Editing an antibody against an HPr family phosphocarrier protein

We start with an antibody Fv, a pair of heavy-chain and light-chain variable domains, set against a small HPr family phosphocarrier protein from Bacillota.

The target: MVRQIKLTQDQVQKFVSVTSKCDFDIDIYYNRYIVDAKSFLGVYGLDFSKSLAVSYEGYNQELEELLGDLAVAC

The starting design: VH: QVQLVQSGAEVKKPGSSVKVSCKASGGSFSRDAFSWVRQAPGQGLEWMGRIIVINDVPNYAQKFQGRVTITADKSTSTAYMELSSLRSEDTAVYYCARIGDSEENLSLAFHYWGQGTLVTVSS VL: DIQMTQSPSSVSASVGDRVTITCRASQGVSNMFAWYQQTPGKAPKLLIYAASNLHSGVPSRFSGSGSGTDFTLTISSLQPEDFATYYCQQSYYLPSTFGPGTKVDIK

Here is the predicted structure of the unmutated complex.
Amino acid sequence: MVRQIKLTQDQVQKFVSVTSKCDFDIDIYYNRYIVDAKSFLGVYGLDFSKSLAVSYEGYNQELEELLGDLAVAC
Amino acid sequence: QVQLVQSGAEVKKPGSSVKVSCKASGGSFSRDAFSWVRQAPGQGLEWMGRIIVINDVPNYAQKFQGRVTITADKSTSTAYMELSSLRSEDTAVYYCARIGDSEENLSLAFHYWGQGTLVTVSS
Amino acid sequence: DIQMTQSPSSVSASVGDRVTITCRASQGVSNMFAWYQQTPGKAPKLLIYAASNLHSGVPSRFSGSGSGTDFTLTISSLQPEDFATYYCQQSYYLPSTFGPGTKVDIK
Repeated sequence: MVRQIKLTQDQVQKFVSVTSKCDFDIDIYYNRYIVDAKSFLGVYGLDFSKSLAVSYEGYNQELEELLGDLAVAC
Repeated sequence: QVQLVQSGAEVKKPGSSVKVSCKASGGSFSRDAFSWVRQAPGQGLEWMGRIIVINDVPNYAQKFQGRVTITADKSTSTAYMELSSLRSEDTAVYYCARIGDSEENLSLAFHYWGQGTLVTVSS
Repeated sequence: DIQMTQSPSSVSASVGDRVTITCRASQGVSNMFAWYQQTPGKAPKLLIYAASNLHSGVPSRFSGSGSGTDFTLTISSLQPEDFATYYCQQSYYLPSTFGPGTKVDIK
């Protein structure tokens, strides 16, 4: 599962709070910068001007709602 | 127990460079960020820059852009700050500070500080 | 850059007094805000993170409040070991900036 999102600095705390509740690994990346989406410092260090890819295998309702709110249209 | 141990005091001539080390123990070095803060005699705290180790992404205050380089060596768990083209006004105590990557600390607060390194730039 | 101001610049108070220090940021910094204590000759020490959370090992007489632009550190009953300079810090905007400090002297 890969979702494209737009994330702002204001949203990092909420984003990580949601990803940290998931019992499966979640990656967030752009280009070659792949970081653990559960890592606040890793996510905070991303370039927020870019569209970010979120990659995971699993289901969590709160995560799907969050990613839907942040989604970038294909 | 998290500890930050900095290299010893240095006396430098104007125009030269200094590189201060900050050896970290405890915690997960590769998931943390390290900031450098200086304090001139009798003055307040001045943020110089930071490095987010996992991304290898430094950020510098504009005042120091072009003169400061902040790096991290994962193999030795050591952060470095190098300041070039030294002037007498660069005389200060230089602190490293560690930002932990934990769920409880989403505010980028500096939880741990090194003991400080006095750099004196002689006239 | 975000300008941080602190008030008062210094205060002289007795053991047992309530001391209140205020800090104002020139723009809203959310809760990405901290308070530090520095005694002479030592590194700063974290007191309060995320505006209101007490750092581990910090006595409960310290408390923080505020959000956005206006923040307050309160020492509910001043003790002799609280003689120090107190700094506020915002970490929302780059560069991170500190307030000018508030010196607390105990009579």

Numbering runs sequentially along each chain and follows no antibody convention. Every structure and every effect on binding we discuss is computed, and none is measured.

The antibody sits over the target's helical stretch from F40 to G45. Heavy-chain A33, I52 and I99 gather around target L41, while heavy-chain N55 hydrogen-bonds to the backbone at target G42 and G45. In the third heavy-chain loop, D101 bonds to target S39 and the L41 backbone, L106 covers target F40 and bonds through its backbone to Q13, and L108 lies against target F40 and Y44. Light-chain M32 also meets target Y44, and light-chain N31 and Y92 reach a second helix, at target Q13, Q9 and D10. We compare each mutant with the working design, the best one so far.

1. In the heavy-chain R31→G + A33→P + I99→L + L106→I mutant, the predicted hold on the target is weaker. The mutant has no reliable pose, so we can reason only from the old contacts. Heavy-chain A33 and I99 touch target L41, R31 grazes it, and L106 covers target F40. Even swapping leucine and isoleucine moves a branch point, which could spoil a close fit, but we cannot single out one edit.

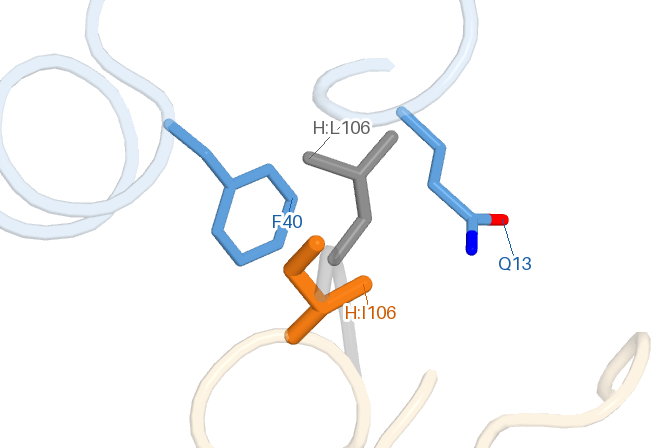
Heavy-chain L106→I beside target Q13 and F40, with the old side chain in gray, the new one in orange and target residues in blue. In every panel, a dashed line is a polar contact in that particular model; some don't hold up in repeat predictions, and the text doesn't count them.

2. With heavy-chain D101→N + L106→A + L108→Y and light-chain Y92→V, the antibody likely ranks below the working design as a binder. Its placement is uncertain. The edits remove the charge beside target S39, shrink one leucine on target F40, enlarge the other, and take away the tyrosine that bonds with target D10. Any of these could contribute.

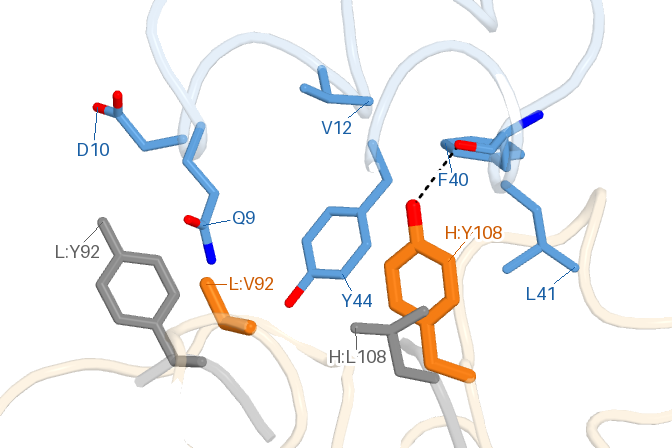
Heavy-chain L108→Y and light-chain Y92→V near target Q9, D10, F40 and Y44.

3. Once heavy-chain A33→F + R50→W + N105→I + L108→A are made, we expect a looser grip than the working design's. No dependable pose emerges. Heavy-chain R50 and N105 only brush target Y44 and F40, whereas A33 sits against target L41 and L108 against F40 and Y44. A ring in place of the small alanine may crowd the interface, and trimming the leucine may leave a hollow.

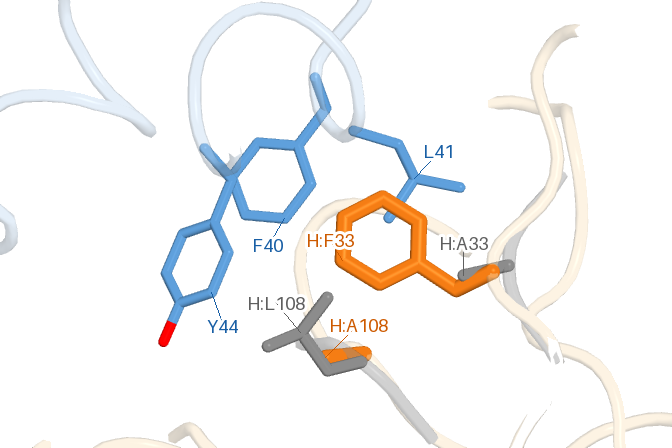
Heavy-chain A33→F and L108→A, overlaid on the earlier design's pose, with target F40, L41 and Y44.

4. The interaction made by the light-chain N31→K mutant is predicted to keep about the strength of the working design. The asparagine hydrogen-bonds to target Q13, and the lysine finds no lasting partner. That bond seems dispensable, perhaps because water can satisfy an exposed glutamine just as well. With nothing gained, we keep the asparagine.

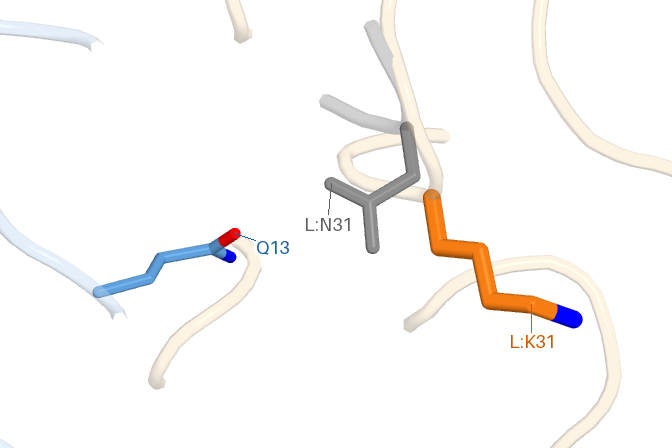
Light-chain N31→K next to target Q13.

5. In the mutant with heavy-chain D32→F + L106→Y and light-chain S91→F + Y92→R, the computed hold is weaker. We get no trustworthy pose. Heavy-chain D32 and light-chain S91 only skim target L41 and Y44, and there may be no room for rings there. The mutant also replaces the leucine over target F40 and the tyrosine at target D10, so the cause stays open.

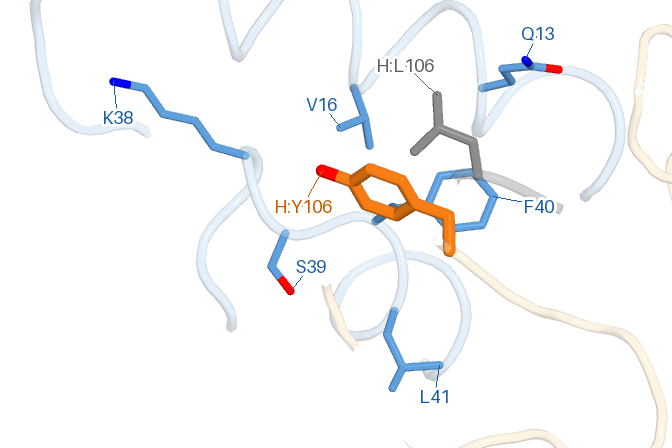
Heavy-chain L106→Y with target Q13, V16 and the stretch from K38 to L41.

6. With heavy-chain I54→M + N55→Y + L108→T, the predicted rank falls below the working design. The new contacts are too uncertain to read. Beforehand, heavy-chain I54 just reaches target G42, N55 bonds to the target backbone there, and L108 meets target F40 and Y44. Threonine is shorter and more polar than leucine, plausibly a poor match for those rings, though its effect is not isolated.

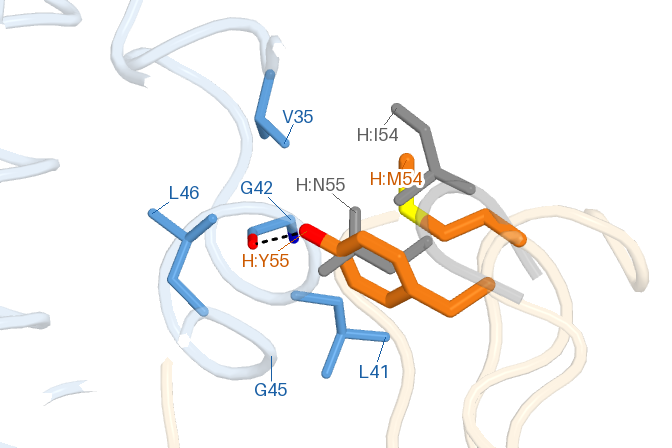
Heavy-chain N55→Y and I54→M near target V35, G42, G45 and L46.

7. Once heavy-chain N55→Y + V57→K + E103→Y are made, the antibody is predicted to grip more tightly than the working design. Heavy-chain Y55 keeps a bond to the target G42 backbone, gives up the one to G45, and spreads over target Y33, V35, G42 and G45, with its own backbone bonding to target Y33. Glycines leave a helix surface open, which can suit a flat ring. Heavy-chain K57 and Y103 make no persistent contact, while L106 now reaches target V16. Y55 is the visible candidate, but it also appears in mutant 6, so its companions matter. All three edits are carried forward.

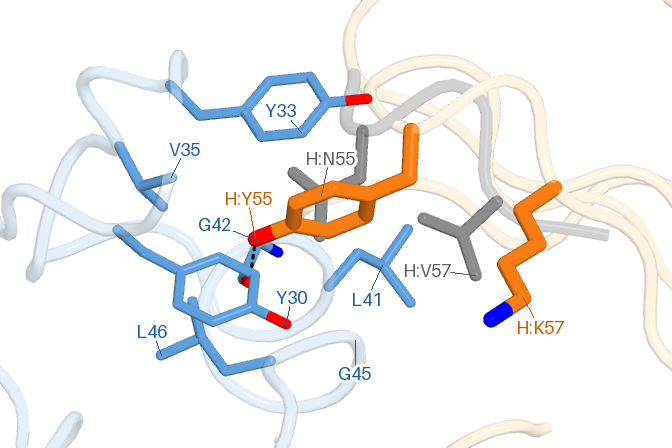
Heavy-chain N55→Y and V57→K with target Y30, Y33, V35, G42 and G45.

8. The interaction made by the heavy-chain Y55→R + D101→S + Y103→T + S107→T mutant loses a great deal of predicted strength against the working design. It cannot be placed with confidence. Heavy-chain Y103 and S107 have little or no contact to lose, so suspicion falls on removing both the ring over the target's glycines and the aspartate bonded to target S39 and the F40 backbone.

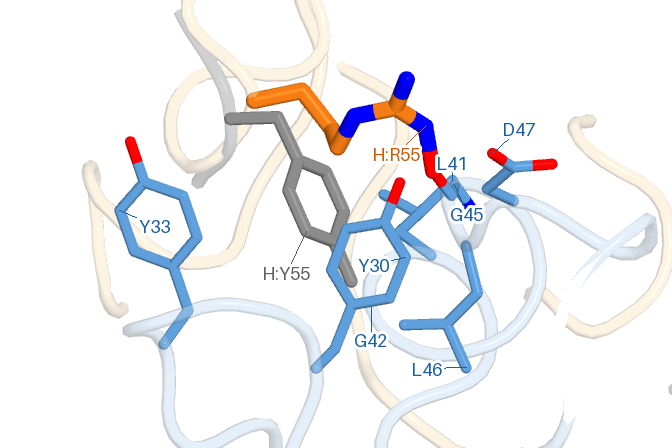
Heavy-chain Y55→R among target Y30, Y33, G42, G45 and D47.

9. In the heavy-chain Y55→Q mutant, the modelled hold is weaker. Glutamine still bonds to the target G42 backbone and touches G45, but the contacts with target Y33 and V35 disappear. Light-chain Y92 gains contact with target D10, which does not make up the difference. Here we have a single edit, and it suggests that the ring's broad coverage supplies something the hydrogen bond alone cannot.

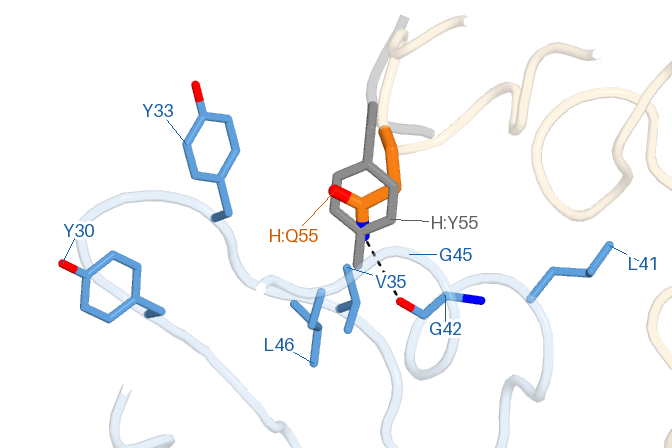
Heavy-chain Y55→Q beside target Y33, V35, G42 and G45.

10. With heavy-chain L106→R, the antibody likely ranks alongside the working design. The backbone bond to target Q13 survives, and arginine still lies against Q13 and F40, presumably using its long hydrocarbon stem. Contact with target V16 goes, while heavy-chain Y103 picks up target S17. The position appears to tolerate a charge on a long side chain, but the leucine stays.

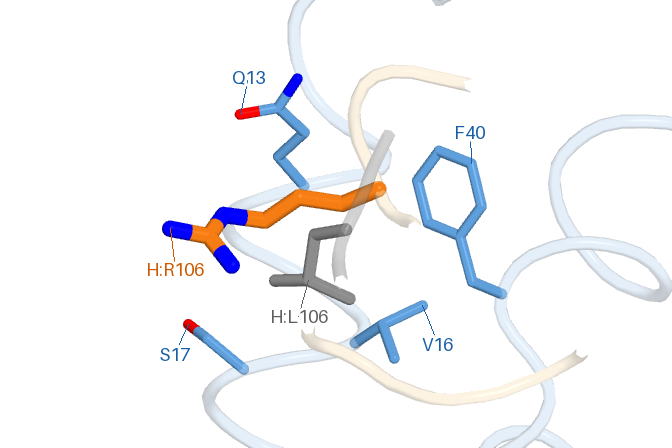
Heavy-chain L106→R with target Q13, V16, S17 and F40.

11. Once light-chain S96→D is made, we expect a tighter grip than the working design's. Neither serine nor aspartate keeps contact with the target, so the contacts do not explain this. An effect on loop shape or on the pairing of the two chains is possible, but that is a guess. D96 joins the working design.

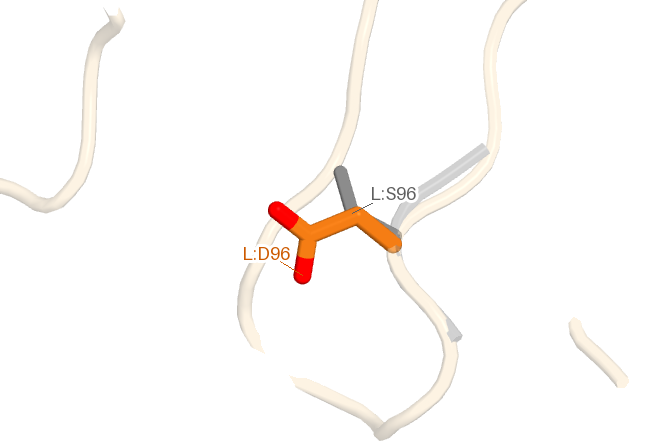
Light-chain S96→D, with no target residue near enough to draw.

12. The interaction made by the heavy-chain L108→V mutant loses predicted strength against the working design. Valine still touches target F40 and Y44. Heavy-chain D56 gains a salt bridge to target R32, and light-chain M32 and S91 engage target Y44, while heavy-chain L106 loses target S17. The shorter side chain may fill the space less well in these surroundings, although the contacts alone would hardly suggest a loss. We keep the leucine.

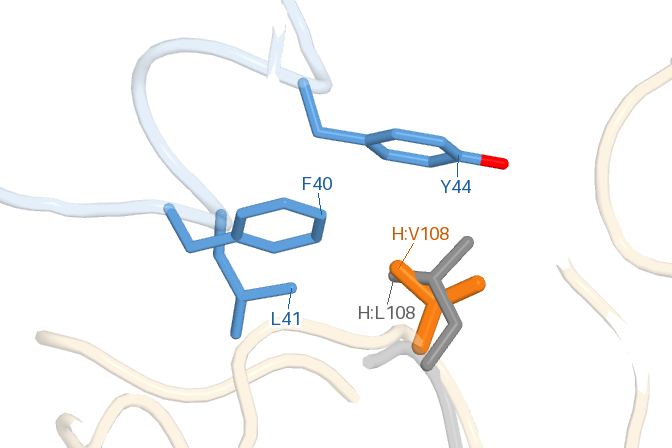
Heavy-chain L108→V against target F40, L41 and Y44.

13. In the mutant with heavy-chain R31→H + D101→L and light-chain Y92→F, the predicted hold is far weaker. Heavy-chain R31 forms a salt bridge with target D36 in the working design, and histidine loses it. Leucine at heavy-chain 101 still touches target L41 but cannot accept the hydrogen bonds from target S39 and the F40 and L41 backbone. Light-chain F92 retains the backbone bond to target Q9 and rests against D10. Elsewhere, heavy-chain I99 and L106 lose target L41 and S17, while light-chain M32 gains Q13 and F40. The lost heavy-chain polar contacts are the likeliest cause, since an aspartate is well suited to capping exposed backbone amides at the start of a helix.

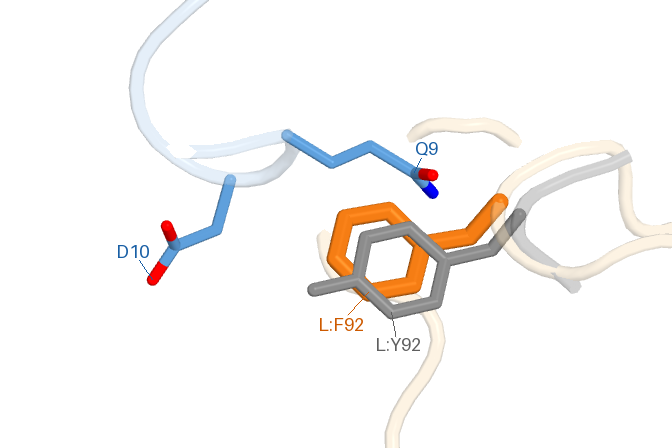
Light-chain Y92→F beside target Q9 and D10.

14. With light-chain A51→G, the antibody likely ranks level with the working design. Neither residue has a regular partner on the target, and removing this methyl group seems to matter little. The alanine remains.

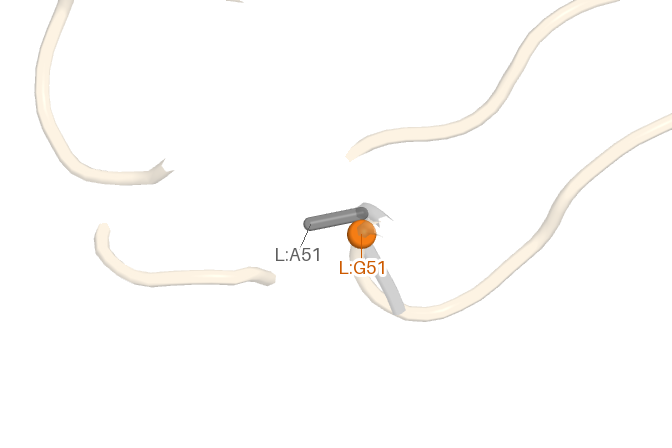
Light-chain A51→G, which has no target residue within drawing range.

15. Once heavy-chain Y55→H is made, the predicted grip is about as tight as the working design's. Histidine keeps the bond to the target G42 backbone, covers target Y33, G42 and G45, and hydrogen-bonds to Y33. It trades target Y30 and V35 for L46, while heavy-chain Y103 reaches target S20. Set beside glutamine, this suggests that a flat ring able to hydrogen-bond is what suits the site. We continue with tyrosine.

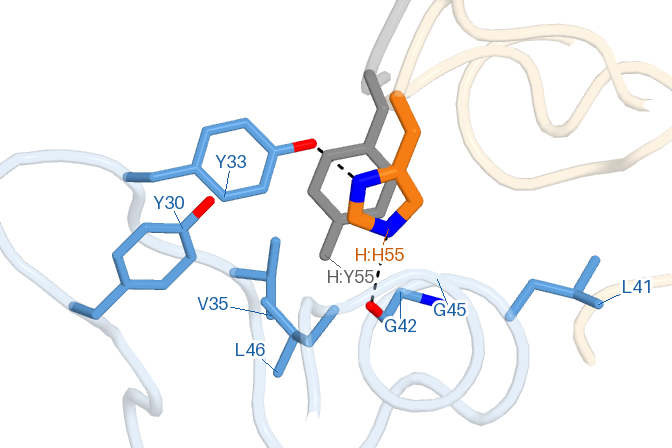
Heavy-chain Y55→H with target Y30, Y33, G42, G45 and L46.

16. The interaction made by the mutant with heavy-chain V53→I + G100→E + L108→V and light-chain M32→E gains predicted strength over the working design. Light-chain M32 only brushes target Q13 and F40, whereas glutamate hydrogen-bonds to target Q9 and Y44, tying into both helices. Heavy-chain V108 keeps target Y44 but leaves F40, and the light-chain S91 backbone bonds to Y44. Heavy-chain I53 stays out of contact, E100 just grazes target L41, Y103 gains target S20, and A33 loses L41. Valine alone costs strength in mutant 12, so its companions apparently offset or alter its effect. The glutamate's new bonds are an attractive explanation, though untested on their own. All four edits are carried forward.

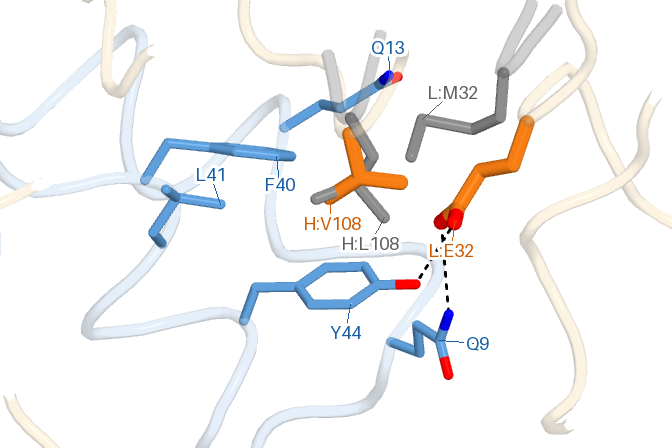
Heavy-chain L108→V and light-chain M32→E with target Q9, Q13, F40 and Y44.

17. In the mutant with heavy-chain R31→H + Y55→W + I99→R and light-chain Y92→R, the computed hold is far weaker. There is no credible pose to inspect. The edits replace the arginine paired with target D36, enlarge the ring over target G42 and G45, put a charge beside hydrophobic target L41, and remove the tyrosine at target Q9 and D10. Each is a plausible liability, so we cannot reject tryptophan on this evidence alone.

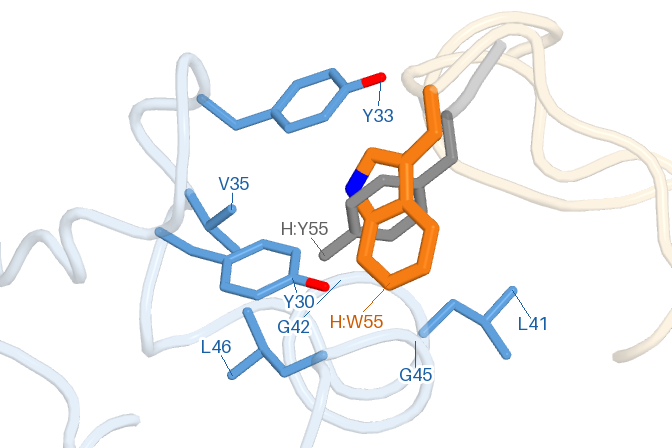
Heavy-chain Y55→W, superimposed on the earlier design's pose, with target Y30, Y33, G42 and G45.

18. With heavy-chain E104→T + H111→N and light-chain A51→G, the antibody likely ranks far below the working design. None of these positions holds the target before or after, and heavy-chain Y55 merely loses target Y30, so the contacts do not account for so large a drop. Since A51→G alone is neutral in an earlier design, we might suspect that the heavy-chain edits disturb the shape of their loop.

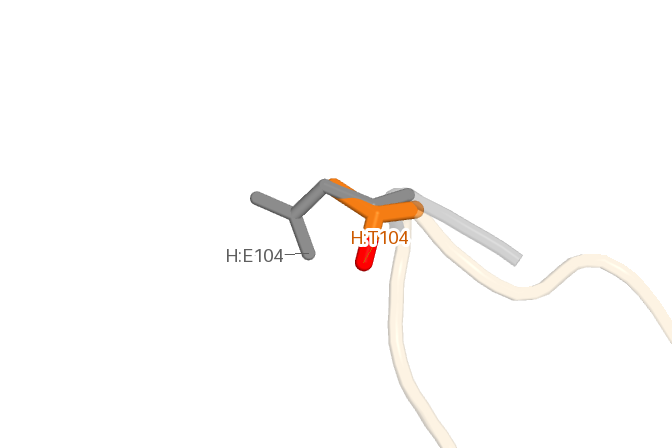
Heavy-chain E104→T, with no target residue close enough to show.

The best design overall is mutant 16, which carries heavy-chain V53→I + N55→Y + V57→K + G100→E + E103→Y + L108→V and light-chain M32→E + S96→D. It is predicted to bind far better than the starting design, with moderate confidence in its interface.

The final design: VH: QVQLVQSGAEVKKPGSSVKVSCKASGGSFSRDAFSWVRQAPGQGLEWMGRIIIIYDKPNYAQKFQGRVTITADKSTSTAYMELSSLRSEDTAVYYCARIEDSYENLSVAFHYWGQGTLVTVSS VL: DIQMTQSPSSVSASVGDRVTITCRASQGVSNEFAWYQQTPGKAPKLLIYAASNLHSGVPSRFSGSGSGTDFTLTISSLQPEDFATYYCQQSYYLPDTFGPGTKVDIK

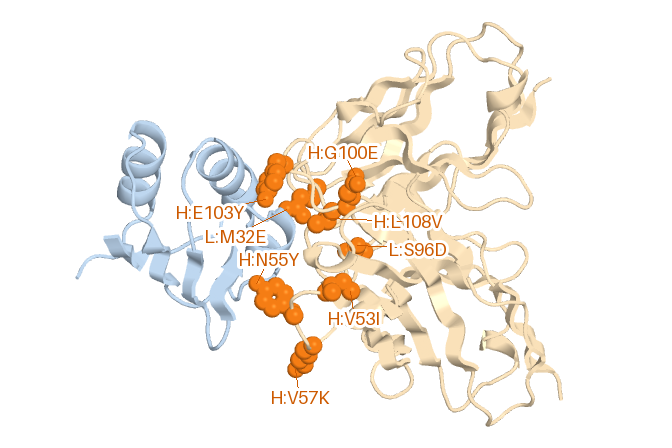
The whole final complex, with the target in pale blue, the binder in pale orange and side chains that differ from the start as orange spheres.

So what does this target want? The predictions favor hydrophobic cover for target F40, L41 and Y44, supplied by heavy-chain I52, I99, L106 and V108. Position 106 also accepts arginine, while 108 prefers leucine to valine when changed alone. The clearest preference is at heavy-chain 55, where tyrosine or histidine lies over target Y33, G42 and G45 and bonds to the backbone.

Around that core, the favored design has matched polar partners: heavy-chain D101 for target S39 and the adjoining backbone, heavy-chain R31 for target D36, heavy-chain D56 for target R32 and Y33, light-chain E32 for target Q9 and Y44, and light-chain Y92 for target Q9 and D10. Their support comes from contacts and combined edits, whereas light-chain D96 helps on its own without touching the target.

The predictions argue against giving up the ring at heavy-chain 55 and, less directly, against stripping those polar partners or adding bulk or positive charge beside target L41. They also advise care with third-loop heavy-chain residues that never touch the target, since these may support the ones that do.